A lysine flanked by glycines, at the start of an arginine-bearing helix, marks this site on the large ribosomal subunit protein bL25 from Escherichia coli. The binder is an 88-residue minibinder. All structures here are modeled, and every outcome is a prediction drawn from the modeled interface, not a measurement.

Target sequence: MFTINAEVRKEQGKGASRRLRAANKFPAIIYGGKEAPLAIELDHDKVMNMQAKAEFYSEVLTIVVDGKEIKVKAQDVQRHPYKPKLQHIDFVRA

Starting binder sequence: GYRVFLRRADGEEPDDDLGASVSYTFIRAGGQLYIKIRVRYRDDESDDPDDYEYAWWIVRLDPDKDDEIELSFEGANDAPLVAVVRRQ

A model of the two together, with the target as the first chain:
Amino acid sequence: MFTINAEVRKEQGKGASRRLRAANKFPAIIYGGKEAPLAIELDHDKVMNMQAKAEFYSEVLTIVVDGKEIKVKAQDVQRHPYKPKLQHIDFVRA
Amino acid sequence: GYRVFLRRADGEEPDDDLGASVSYTFIRAGGQLYIKIRVRYRDDESDDPDDYEYAWWIVRLDPDKDDEIELSFEGANDAPLVAVVRRQ
């Protein structure tokens, strides 16, 4: 069972990316279901360690954001082409 | 269909000379249609000339509405840019 703490992300671009790098975070998006897509930011090293287990991609995950729990599955992942870094993850509501 | 392009925040027309590229794909989930948009632009704070920054969005599309979607962000050199999704 995986539980991921997240924060809502309001901005994209260089200033926002600088803030994510300083905090060792990366962006993700939750979509699907009846609610609108939600842009979030995640702790890079914590999620990197979780997603090293194959169960991360097969199980329903829990994302905690703004005091709410959202059940999701990891749908797609974008990785740096030659560094061990996560660039972005798409989560679909389960 | 849809047209996806970049413009300056203070411009009104598509602009291909912004030091950035946009790509997109469509996603269907639960009977809903989404567009996933990526903008790639150079990371002007990195020592590696092959490092890029990315902006990502997934936005739900309503094919019954004639609205356009505007997604604001800062590109390279703090340029204020907009990614536009426009129904044709």

Initially, acidic binder residues face that lysine, Lys14, and the target's Arg18 and Arg21, while the binder's strands cover target Tyr31. Each candidate is built from and compared with the working design, the best so far.

## Candidate 1

A76P, in strand 5, is predicted to be helpful. Neither alanine nor proline holds a lasting target contact, although nearby binder Glu74 now rests against target Lys14. Proline may act indirectly by restricting the backbone. This becomes the working design.

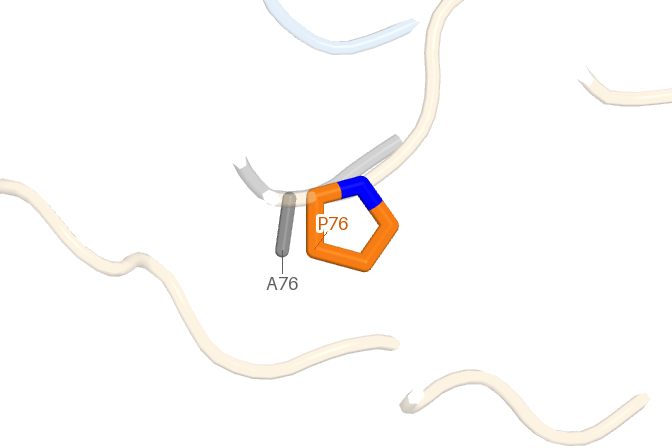
A76P has no target residue close enough to draw; close-ups show old side chains in gray, new ones in orange and target residues in blue. These views use one predicted model apiece and draw its polar contacts as dashes; a bond that most other predictions lack is treated as absent in the text.

## Candidate 2

E45D with I58V ranks about the same. Binder loop residue 45 trades target Lys14 for Arg21 while keeping its salt bridge to Arg18. In strand 4, valine retains target Ile29 and Tyr31 but meets Pro37 instead of Asp90. These conservative changes seem to exchange comparable contacts, and neither is kept.

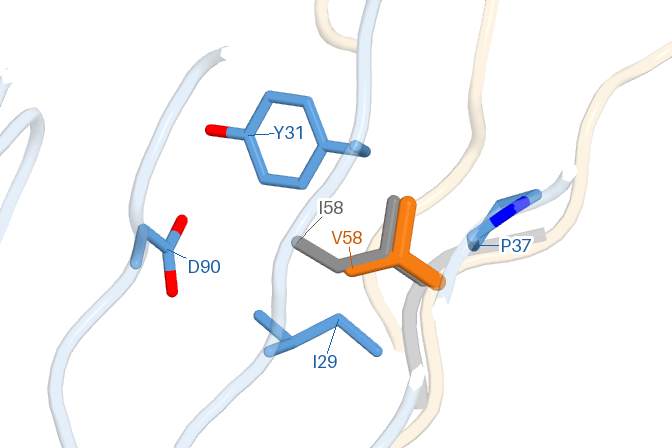
I58V with target Ile29, Tyr31, Pro37 and Asp90.

## Candidate 3

Y41W with W56E comes out far behind in the prediction. In strand 3, tryptophan lacks tyrosine's hydrogen bond to the target Lys14 backbone. In strand 4, glutamate pairs with target Arg9 and hydrogen-bonds to His88, but gives up the indole's packing against Pro27 and His88. The binder shifts, and the new polar contacts may be poor compensation for lost aromatic surface.

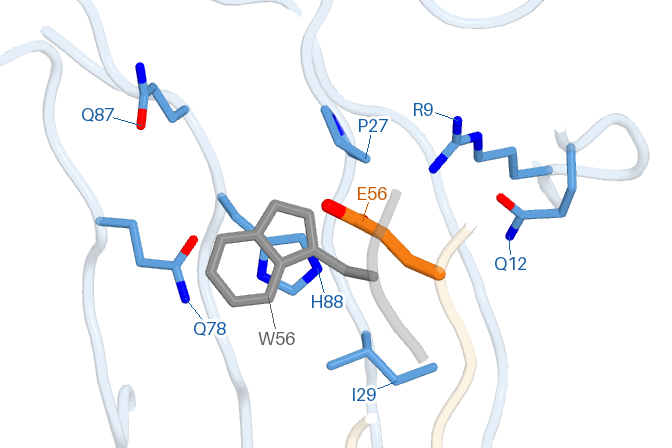
W56E with target residues including Arg9, Gln12, Pro27 and His88.

## Candidate 4

The predicted effect of D51E, I58L and R60E is negative. Binder loop residue 51 keeps its salt bridge to target Lys83, and binder Leu58 still covers target Ile29 and Tyr31. Reversing the charge at position 60 in strand 4 removes a hydrogen bond to the target Glu35 backbone. That loss may contribute, as may lost bonds to target Gln12 and Lys14.

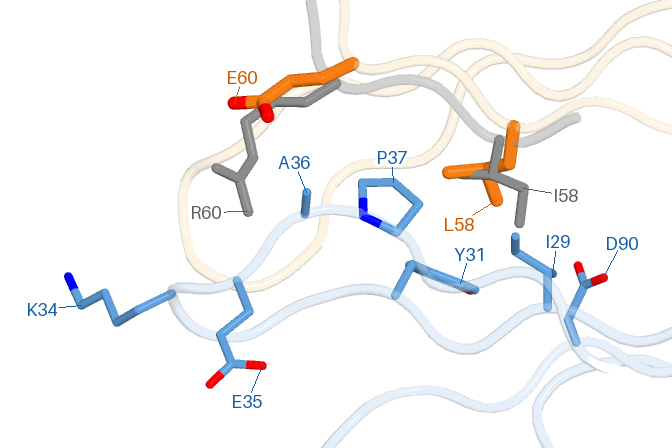
I58L and R60E with target residues including Ile29, Tyr31, Glu35 and Pro37.

## Candidate 5

E45D with P76E ranks worse. Binder Asp45 holds target Arg18 but releases Lys14, which the new Glu76 only grazes. Since E45D was tolerated in candidate 2, replacing the helpful proline is the likelier cause.

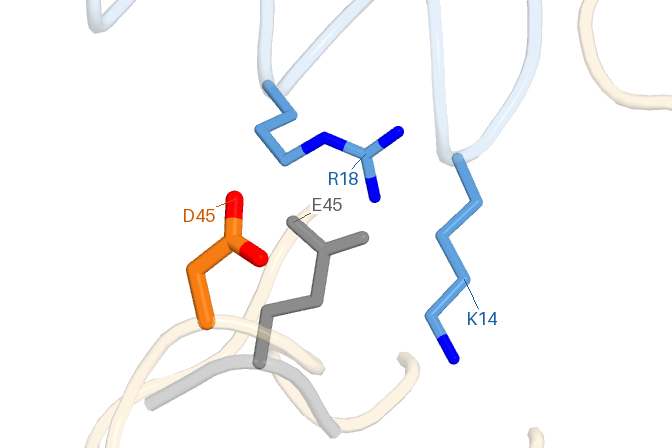
E45D with target Lys14 and Arg18.

## Candidate 6

Together, D43L and F73Y are predicted to be very harmful. Leucine cannot maintain the loop aspartate's salt bridge to target Arg21, whereas tyrosine in strand 5 lies against target Gln12 and Gly13 as phenylalanine did. The missing charge is a plausible cause, though the added hydroxyl cannot be excluded.

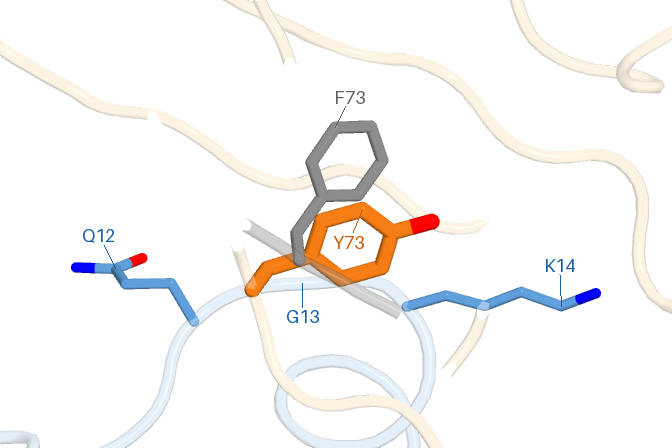
F73Y with target Gln12, Gly13 and Lys14.

## Candidate 7

Y41W, D50Y and E74L come out behind in the prediction. Binder Tyr50, in the loop, settles against target Tyr82. However, binder Trp41 loses its hold on target Lys14, and binder Leu74 keeps only a backbone pairing with that lysine. The added aromatic contact apparently fails to offset the losses around it.

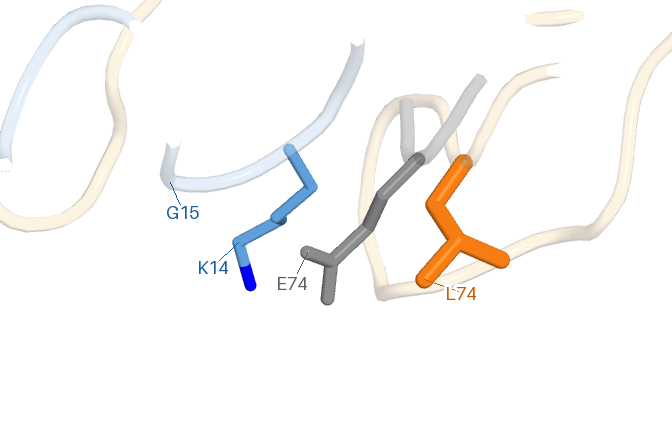
E74L with target Lys14 and Gly15.

## Candidate 8

D43E with W57T ranks far worse. Although still acidic, binder residue 43 loses its salt bridge to target Arg21, suggesting that length matters as well as charge. In strand 4, the small threonine gives up tryptophan's contact with target Gln12. The binder also moves on the target, and either change could be responsible.

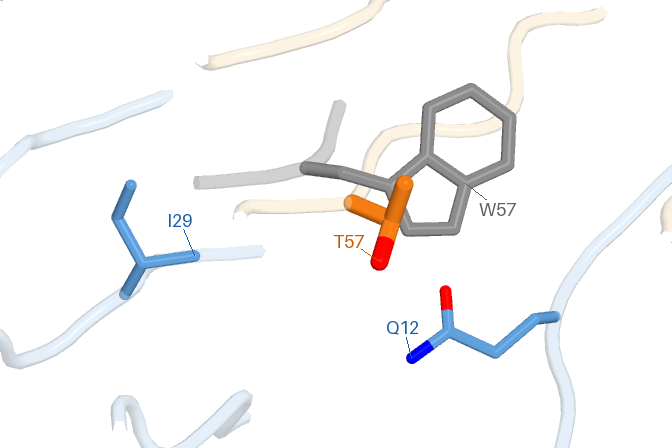
W57T with target Gln12 and Ile29.

## Candidate 9

D50L is predicted to be harmless, with no clear gain. Leucine sits against target Tyr82, which aspartate only brushed, while binder Lys36 loses its hydrogen bond to target Gln78. These effects may cancel, and the change is not carried forward.

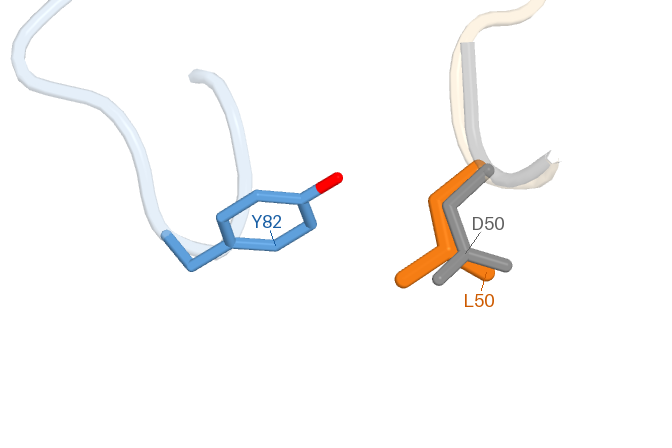
D50L with target Tyr82.

## Candidate 10

For K36Q with Y54M, the predicted effect is strongly negative. In strand 3, neutral glutamine still makes hydrogen bonds but forfeits lysine's salt bridges to target Asp76 and Asp90. Methionine in strand 4 preserves contact with target Gln87. The binder repositions, and its Ala29 and Tyr34 leave target Tyr31. The positive charge may have anchored the sheet, although K36Q is not tested alone.

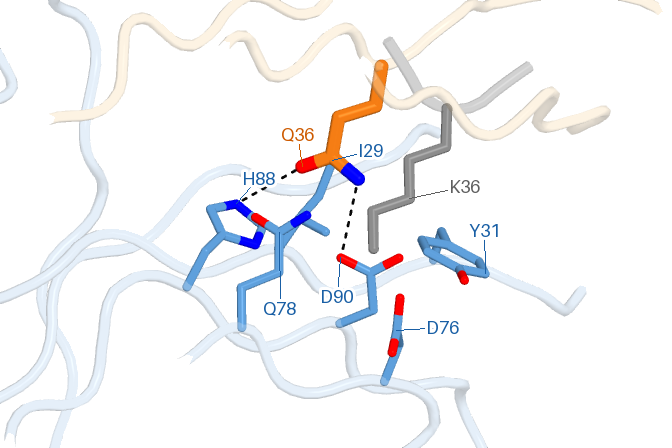
K36Q with target residues including Asp76, Gln78, His88 and Asp90.

## Candidate 11

D43W alone ranks worse. Tryptophan leans on target Lys14 instead of pairing with Arg21, and binder Tyr41 and Asp44 lose their polar bonds to that lysine. A small acid appears to suit this basic patch better than a bulky ring.

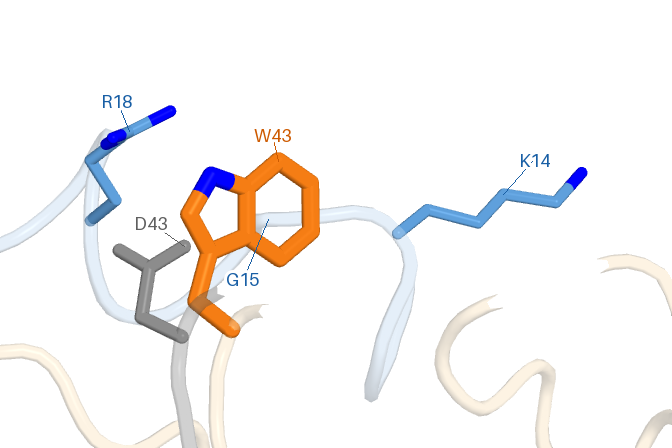
D43W with target Lys14, Gly15 and Arg18, the old binder overlaid on the new pose.

## Candidate 12

E74L alone comes out level in the prediction. Leucine merely skims target Gly13 and Lys14, losing the bonds to the Lys14 and Gly15 backbone. Binder Asp51 and Tyr52 gain contacts with target Arg21, which may compensate. The working design still carries only A76P.

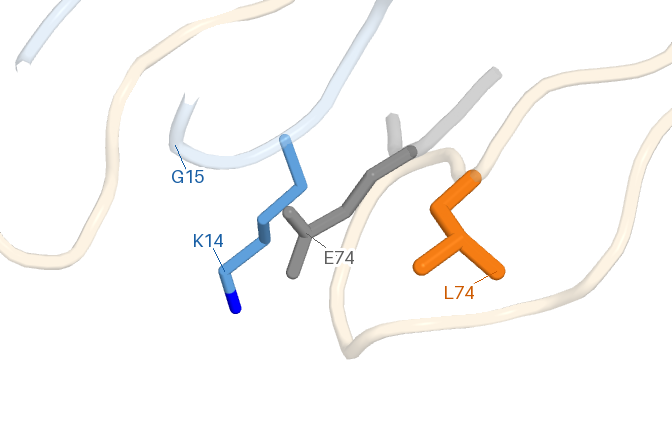
E74L beside target Lys14 and Gly15.

## Candidate 13

T25R with Y54Q comes out ahead in the prediction. Threonine in strand 2 had no stable partner, but arginine reaches target Asp76 and Asp90 to form salt bridges. Binder residue 54 exchanges packing against target Gln87 for a backbone hydrogen bond to target Ser17. Extra positive charge at the acidic patch plausibly explains the gain, though it is not isolated. Both changes enter the working design.

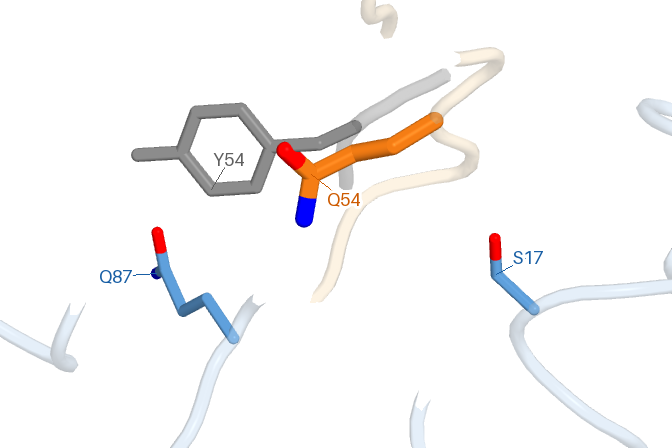
Y54Q with target Ser17 and Gln87.

## Candidate 14

Y41N, D43W and D51E are predicted to be harmful. None of the new residues keeps a consistent target contact. Binder Tyr41 was only lightly engaged here, but Asp43 had paired with target Arg18 and Arg21, and binder Asp51 with the latter. Losing these salt bridges probably matters, in keeping with candidate 11.

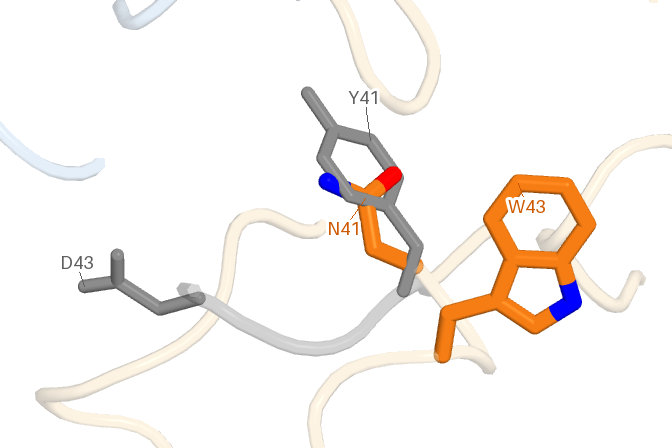
D43W and Y41N, the old binder overlaid on the new pose, with no target residue near enough to draw.

## Candidate 15

The combination of A29L, E53N and Q54Y ranks better. In strand 2, leucine fits against target Tyr31 and Val92, a hydrophobic surface that alanine scarcely reached. In strand 4, asparagine gives up glutamate's hydrogen bonds to the target helix backbone but bonds to target Arg21. The restored binder Tyr54 keeps the backbone bond to target Ser17 and adds hydrogen bonds to Gln87 and the Gly13 backbone. Fuller packing and rearranged bonding may both contribute, and all three changes are kept.

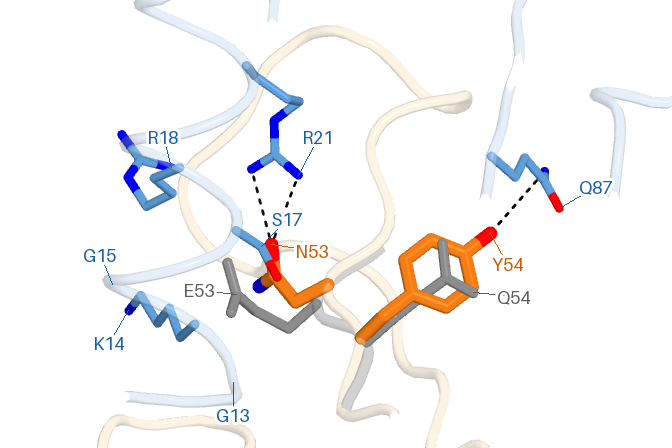
E53N and Q54Y with target residues including Gly13, Ser17, Arg21 and Gln87.

## Candidate 16

D50W, A55Y and W57I have a negative predicted effect. Binder Trp50 lies against target His80 and Tyr82 but sacrifices the hydrogen bond to Tyr82 and salt bridge to Lys83. In strand 4, binder Tyr55 covers target Gln12 and Gly13, while binder Ile57 hardly reaches that glutamine. The new rings apparently do not make up for these losses, and the changes are dropped.

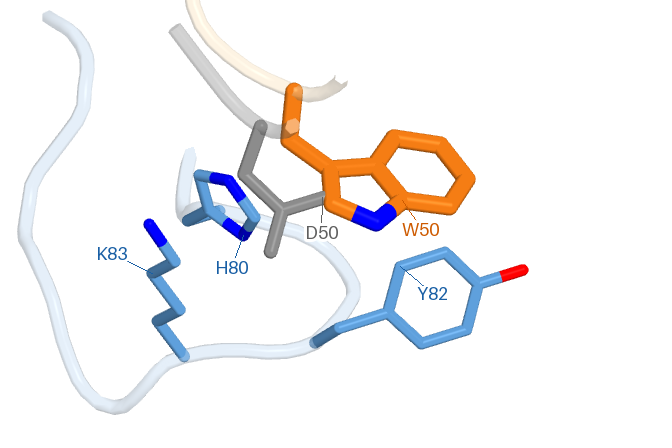
D50W with target His80, Tyr82 and Lys83.

## The final design

Candidate 15 is the overall best and ranks far better than the start in the prediction. It carries T25R, A29L, E53N and A76P, with position 54 back to tyrosine.

Final binder sequence: GYRVFLRRADGEEPDDDLGASVSYRFIRLGGQLYIKIRVRYRDDESDDPDDYNYAWWIVRLDPDKDDEIELSFEGPNDAPLVAVVRRQ

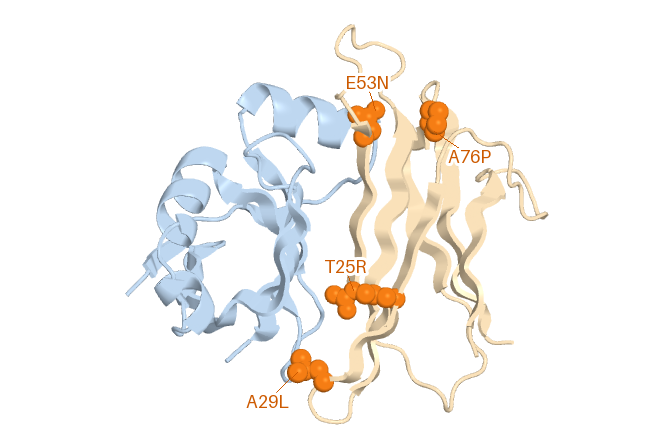
The final complex, with the target pale blue, the binder pale orange and side chains that differ from the start as orange spheres.

The predictions favor a binder that matches each patch of this target. Long, basic side chains at binder positions 25 and 36 face the acidic patch of target Asp76 and Asp90. An acidic binder loop, especially Asp43, meets the basic patch of target Lys14, Arg18 and Arg21. Hydrophobic side chains at binder positions 27, 29, 34 and 58 surround target Tyr31. Binder Trp56 covers target Pro27 and His88, and binder Trp57 covers target Gln12. Proline is favored at binder position 76 despite having no lasting contact.

The predictions disfavor replacing binder Asp43 and, on evidence from combined changes only, neutralizing Lys36, replacing Tyr41 or shrinking either tryptophan. Added hydrophobic bulk at loop positions 43 and 50 brings no predicted benefit.